Q: What is the starting design, and how does it sit on its target?

A: It is an 85-residue minibinder against a ChuX/HutX family heme-like substrate-binding protein from Betaproteobacteria. Every structure and outcome here is computed, and none is measured.

Target: MREDAVEQLLRRAAAIEAPIMVFAGNGGMIQIHTGPVRNVQVVGDWLNVLDPDFNLHLRTDLIAEAWVTRKPGDNGVVSSLELFDERGESLATFFGERKPGRPERAEWVKLLGELPPQEKADVA

Starting binder: GLPVRIIEKGDNWIIIVREGGDVEIERVPRHDIRRAQRELAELVAMFVKDAVVLLTRDPNDPNRYNIVLTLDDGTIFRFRVRALQ

The predicted pose of the binder on its target:
């Protein structure tokens, strides 16, 4: 399920204290946060991160598609979880923390590989 | 001031750095402007804890955009982007 994938990702990243990069926004702006997340709570349709240094409030009922993407980067493959609404607009994107000149963290790749399968017609 | 071209990235655009630290990116295909914003965001995320990357259109020039980067310490960078006509 689309909502289940992002909740599982955030809860598992919190459990192992894996730092992540979170992009939220639209074509007019992108807010960026990098670091571990800790306090993940679901309230109704909202998936929330409620850390002192980071608040995220995501309407999971608006997620139409969730994609694990892999693209080439200067230091190897870069993997992300991308969330889209029913019009195909990006809601949020999640990466593992990266340092300049270094590949993505191995624990991030493992977390993405452990997510429940997406609908195959949407993940091609 | 005289433009300084630093390095061409990709086939269709040129980065110009002007006196005073302003950065211009020219010849960006219009459909790539949001990608340029996204790529800047991905780069910045490796160096800072928090940032906002704003994309605005110049009200006086429909072919010019600004990518405005605001860091958590209040520092602001402006990347002026000129779209292909």
């Amino acid at each position: 399920m689309r909502e289940d994938a992002v909740e599982q990702l955030l809860r598992r990243a919190a459990a192992i204290e894996a730092p992540i990069m979170v992009f939220a926004g639209n074509g007019g702006m992108i807010q960026i946060h990098t670091g571990p997340v800790r306090n993940v709570q679901v309230v109704g349709d909202w998936l929330n991160v409620l850390d002192p240094d980071f608040n995220l409030h995501l309407r999971t009922d608006l997620i139409a598609e969730a994609w694990v993407t892999r693209k080439p980067g200067d230091n190897g493959v870069v993997s992300s979880l991308e969330l889209f609404d029913e019009r195909g607009e990006s809601l949020a994107t999640f990466f593992g923390e990266r340092k300049p000149g270094r590949p993505e963290r191995a624990e991030w790749v493992k977390l993405l590989g452990e997510l429940p399968p997406q609908e195959k017609a949407d993940v091609a | 001031g005289l433009p300084v071209r630093i390095i061409e990235k990709g086939d269709n655009w040129i980065i110009i750095v002007r006196e005073g630290g302003d950065v211009e990116i020219e010849r960006v295909p219009r459909h790539d402007i949001r990608r340029a914003q996204r790529e800047l965001a991905e780069l910045v995320a490796m160096f800072v804890k928090d940032a906002v990357v704003l994309l605005t259109r110049d009200p006086n020039d429909p072919n010019r955009y600004n990518i405005v980067l605001t860091l958590d310490d209040g520092t602001i960078f402006r990347f002026r982007v000129r779209a292909l006509q």

The binder's fourth strand pairs with the target's backbone at G28, I30 and I32. Its first helix lies across the target's M21, F23, I30 and F95, and ends against R98 and P100. Salt bridges link binder R34, R38, E42 and K49 to target E89, E82, K71 and D53, respectively.

Q: What does E42H do, given that this helix glutamate pairs with the target's K71 and rests on F23 and F95?

A: It underperforms in silico, so the starting design stays the baseline. Histidine still touches both rings, but the salt bridge goes, and binder R38 leaves F23. A negative charge probably suits this spot beside the lysine.

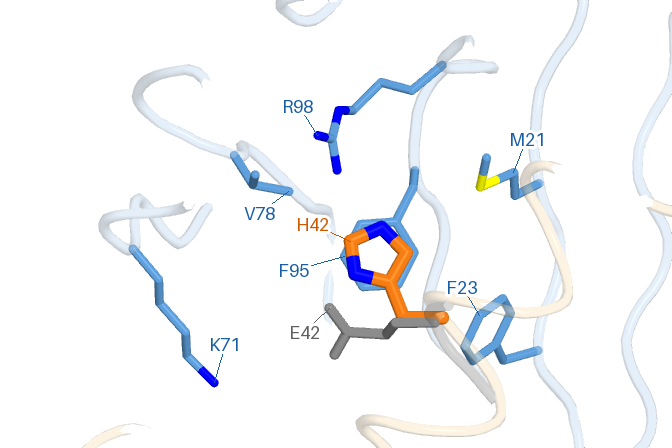
E42H near target M21, F23, K71, F95 and R98, with the old side chain gray, the new one orange and target residues blue. Dashes in these pictures mark polar contacts in a single prediction; the text goes by what most predictions agree on, which may be fewer bonds.

Q: On the fourth strand, L55 makes a backbone hydrogen bond to the target's G28. What about L55H?

A: It comes out far behind in the prediction, with no reliable placement on the target. Histidine has the same backbone groups, so that bond does not explain the result; its polar ring may fit poorly here.

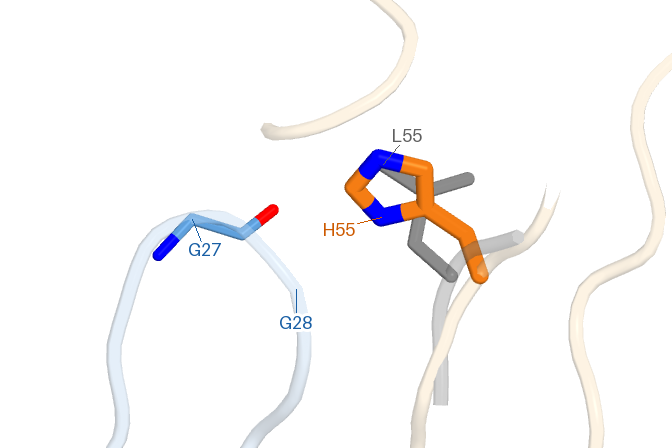
L55H beside target G27 and G28.

Q: A41, in the helix, nestles against the target's F23, I30 and I32. How does A41F fare?

A: It is predicted to impair binding severely, and no convincing complex forms. The space between helix and target sheet is probably too tight for a ring.

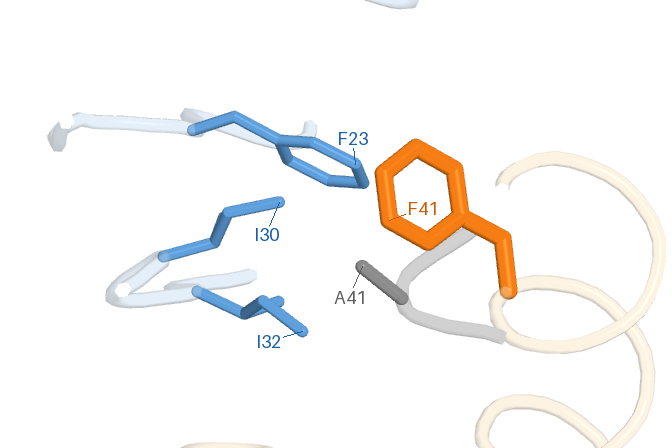
A41F laid onto the baseline's pose, with target F23, I30 and I32.

Q: Take Q37L, R38M and V53I together. In the helix, Q37 touches target I30, while R38 touches F23 and pairs with E82; strand residue V53 bonds to I30's backbone.

A: This variant outperforms in silico and becomes the baseline. L37 only grazes I30, M38 lies on F23 and T93, and I53 keeps the backbone bond while reaching target I32. Elsewhere, binder V44 meets I32, E42 leaves F23 and pairs with R98, and A41 loses I30. Binder R34 bonds to the target's N26 backbone.

The salt bridges to target E82 and E89 disappear, so nonpolar packing may matter more on this patch. No single mutation can be credited.

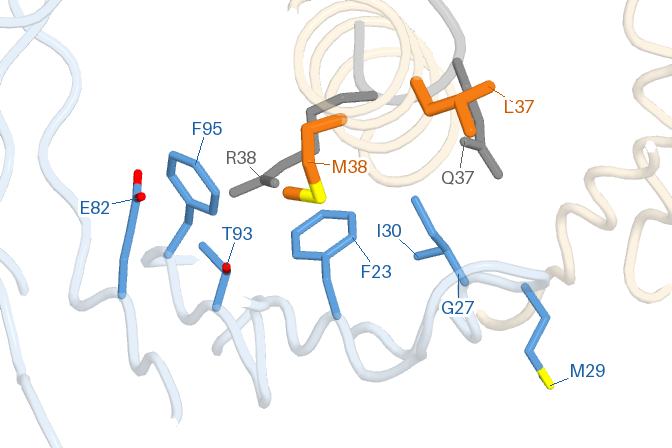
R38M and Q37L with target F23, I30, E82, T93 and F95.

Q: R35 is in the helix but has no lasting target contact. What happens with R35L?

A: The prediction is essentially unchanged, and the baseline stays. Leucine makes no lasting contact either, although binder A41 regains target I30.

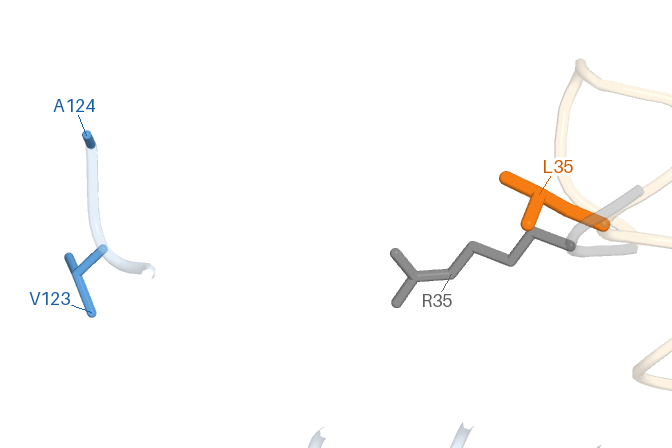
R35L with target V123 and A124.

Q: And R35K, at that same noncontacting arginine?

A: It comes out level in the prediction and is not kept. Lysine also stays clear of the target, suggesting that charge matters little here.

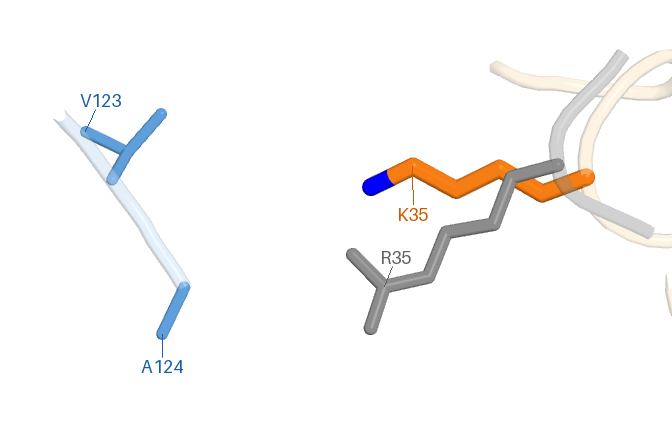
R35K with target V123 and A124.

Q: What about R34L, R35W and M46W in the helix? R34 bonds to target N26's backbone and touches G27 and I30, R35 has no steady partner, and M46 rests on R98 and P100.

A: Together they underperform badly in silico, leaving no dependable pose. Tryptophan could crowd the target's P100 loop, or losing R34's hydrogen bond could matter, but the causes cannot be separated.

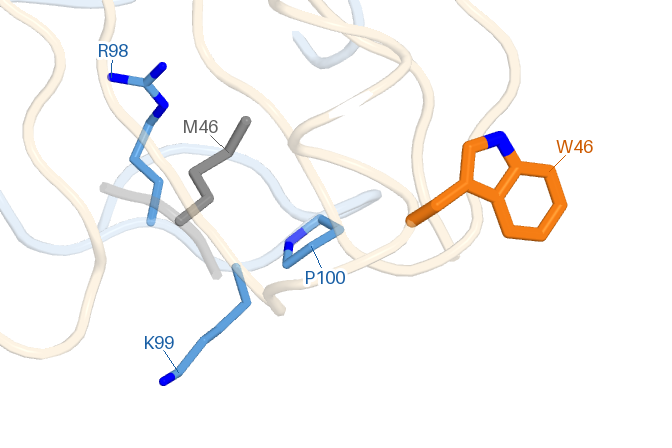
M46W laid onto the baseline's pose, with target R98, K99 and P100.

Q: L55 now rests against target G28 as well as bonding to it. How does L55M compare?

A: Predicted binding is about the same, so leucine stays. Methionine keeps the backbone bond without the packing, which suggests that packing adds little.

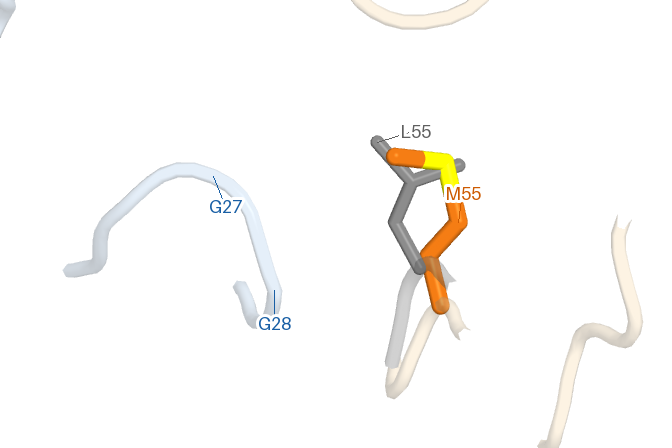
L55M beside target G27 and G28.

Q: E26, on the binder's third strand, has no steady target contact. What does E26A do?

A: It is predicted to improve binding and joins the baseline. Alanine makes no contact either, and binder M38 loses target T93, so the contacts do not explain the gain.

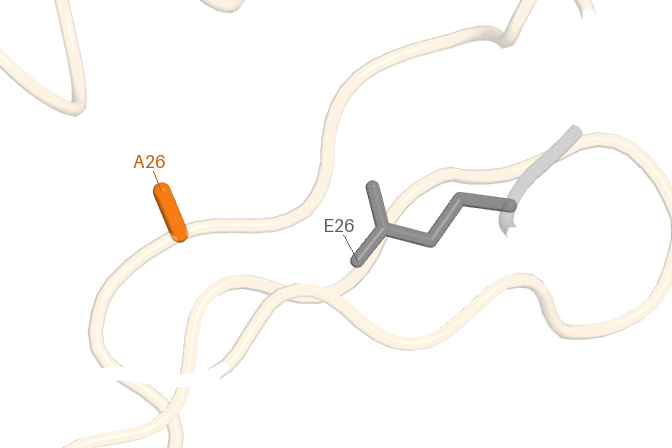
E26A, with the old binder laid onto the new pose and no target residue close enough to draw.

Q: Binder A41 sits against target F23, I30 and I32. What about A41E?

A: The variant falls far behind in the prediction and finds no reliable pose. Burying a charge among nonpolar side chains is usually costly, but since phenylalanine also fares badly, size may be the shared problem.

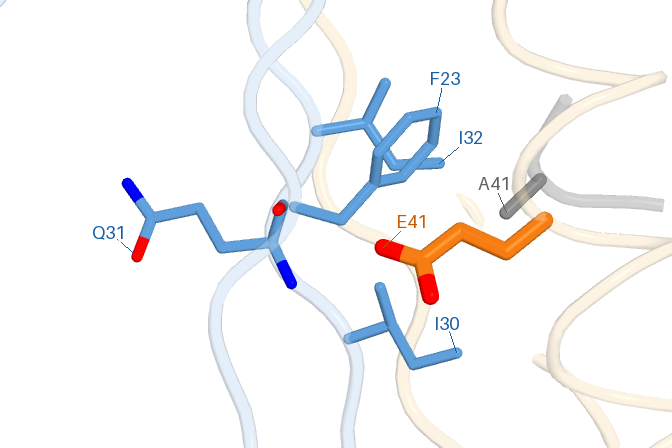
A41E laid onto the baseline's pose, with target F23, I30, Q31 and I32.

Q: Consider M38A, F47Y and V48P. In the helix, M38 touches target F23 and F47 touches P100; V48, in the following loop, brushes T34.

A: The combination is predicted to impair binding heavily, and its placement is uncertain. Alanine offers less nonpolar surface, tyrosine adds a hydroxyl, and proline constrains the backbone. Any of these could contribute.

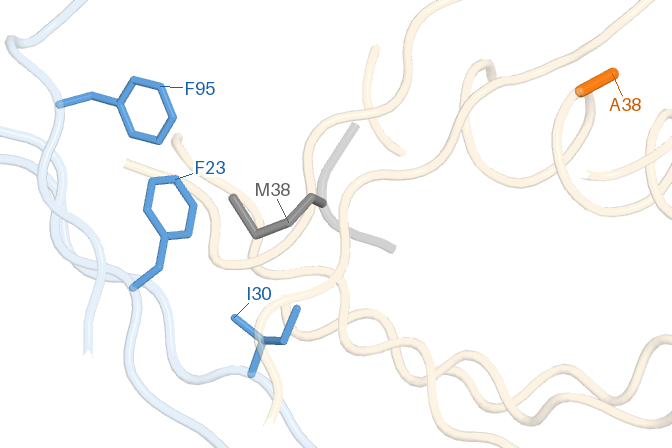
M38A laid onto the baseline's pose, with target F23, I30 and F95.

Q: What if F47, lying on target P100, changes alone, as F47D?

A: That underperforms in silico. Aspartate has no steady target contact. Aromatic rings pack well against proline, and a short, charged side chain probably cannot replace that surface.

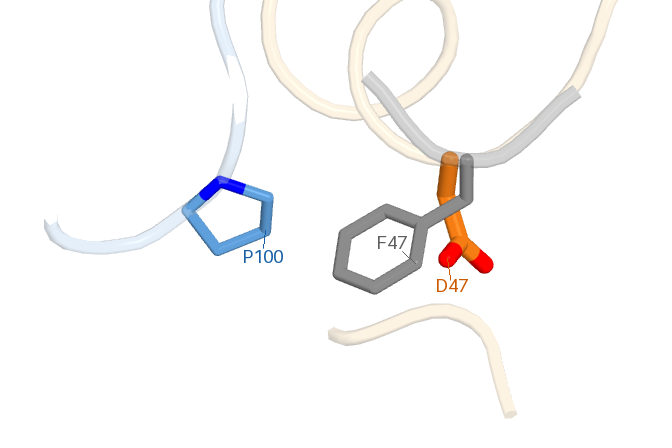
F47D beside target P100.

Q: How do R30K, D50N and L55M fare together? Binder loop residue R30 has no steady contact, strand residue D50 touches and hydrogen-bonds to target H33, and L55 meets G28.

A: They come out behind in the prediction. K30 remains unengaged, while N50 and M55 keep their hydrogen bonds but lose their packing. L55M alone was neutral on an earlier baseline, so suspicion leans toward the other two, without singling out either.

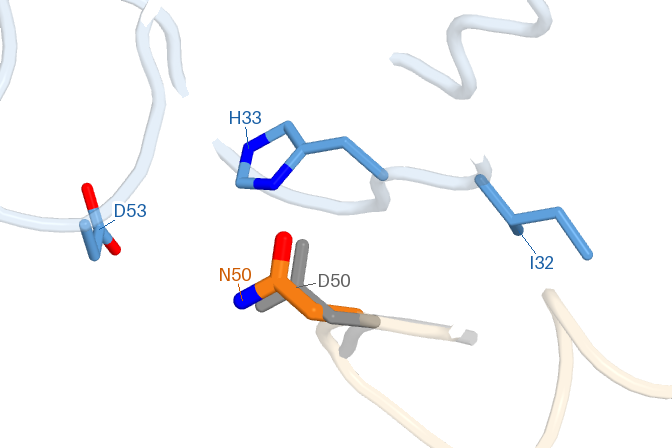
D50N with target I32, H33 and D53.

Q: P3, on the binder's first strand, has no lasting target contact. What comes of P3E?

A: It outperforms in silico and is carried forward. E3 makes no steady contact itself, but binder D22 and E24 now touch target P100, and E24 bonds to G101's backbone. Binder E42 loses its salt bridge to R98, and V44 leaves I32. Removing a proline from a strand may let the binder's sheet settle closer to the target loop.

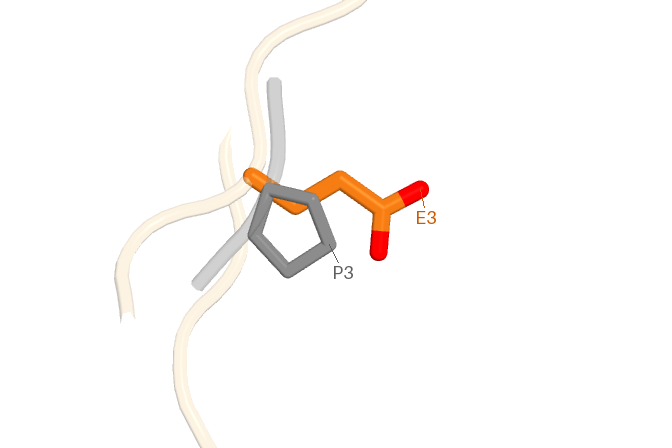
P3E, with no target residue close enough to draw.

Q: So E24, on the third strand, touches target P100 and bonds to G101. What about E24F?

A: It is predicted to impair binding. Phenylalanine packs against target D74 and P100 but loses the hydrogen bond. Binder K49 gains a bond to target T34's backbone, while A45 loses its own; binder M38 and E39 also let go of F95 and K71. A hydrogen-bond acceptor seems to suit this position better than a ring.

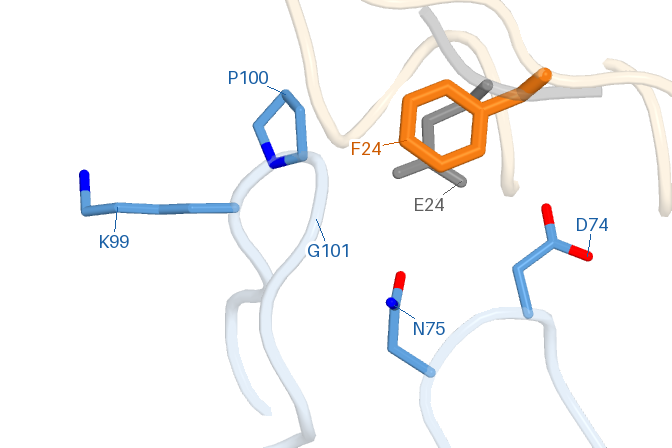
E24F with target D74, P100 and G101.

Q: Nearby on that strand, D22 also touches target P100. Does D22N matter?

A: It makes no clear difference in silico, and aspartate stays. The similarly shaped asparagine keeps the contact, so the charge appears dispensable.

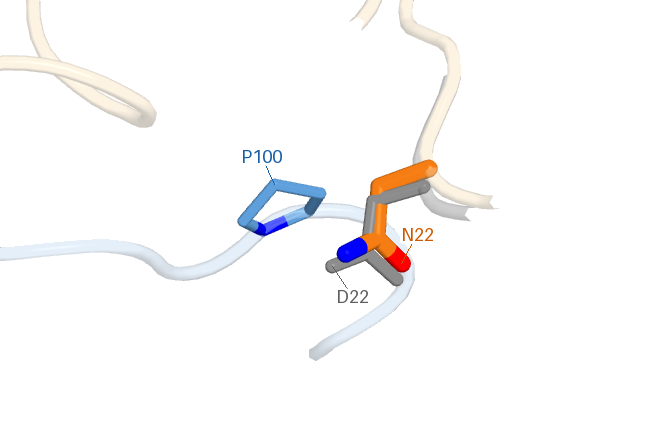
D22N beside target P100.

Q: And L55T, where leucine packs against and bonds to target G28?

A: The prediction puts it on a par with the baseline, which stands. Like methionine, threonine keeps only the backbone bond. The position seems to accept varied side chains, though not histidine's ring.

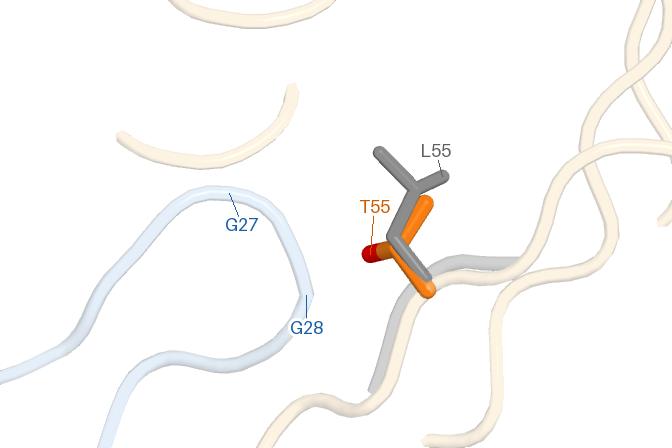
L55T beside target G27 and G28.

Q: What about M38I, A45M and L55P? M38 touches target F23, T93 and F95; A45, also in the helix, touches M21 and F23 and bonds to T34; L55 meets G28.

A: This variant underperforms by a wide margin in silico, with no trustworthy pose. Proline lacks the amide hydrogen used in strand pairing, methionine may overfill alanine's space, and branched isoleucine may fit differently. None is isolated as the cause.

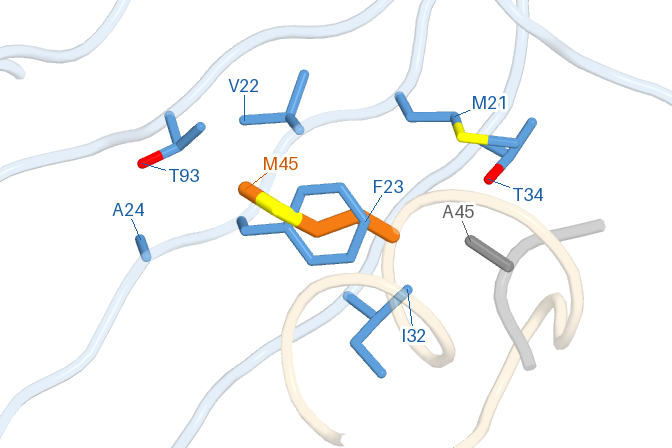
A45M laid onto the baseline's pose, with target M21, F23, I32 and T34.

Q: Which design is best overall?

A: The one carrying P3E, E26A, Q37L, R38M and V53I. It comes out far ahead of the start in the prediction, with a confidently modelled interface.

Final binder: GLEVRIIEKGDNWIIIVREGGDVEIARVPRHDIRRALMELAELVAMFVKDAVILLTRDPNDPNRYNIVLTLDDGTIFRFRVRALQ

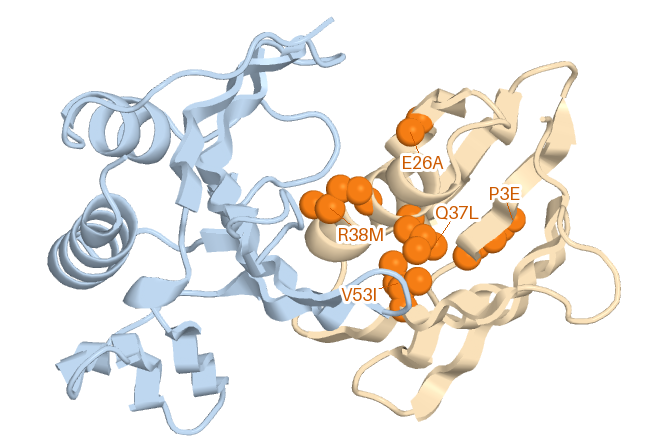
The final complex, with the target pale blue, the binder pale orange and the changed side chains as orange spheres.

Q: What does this target want from a binder?

A: The predictions favor a strand whose backbone, at binder 51, 53 and 55, pairs with target I32, I30 and G28. Beside it, they favor a helix with small A41 and A45 against the patch around target F23. Nonpolar M38 and I53 fit that patch too, though their evidence comes from a combined change.

Around the edges, they favor an acid at binder 42 for target K71, an aromatic at 47 for P100, and a hydrogen-bond acceptor at 24 for G101. The best design also has binder E39 pairing with K71, M46 on the P100 loop, and K49 and D50 engaging target D53 and H33. Away from the interface, E3 and A26 are favored, while 22 and 35 tolerate the substitutions tried.

The predictions argue against bulk or charge at binder 41, histidine at 42 or 55, aspartate at 47 and phenylalanine at 24. Proline at 48 or 55 and tryptophan at 46 are suspect, but appear only alongside other mutations.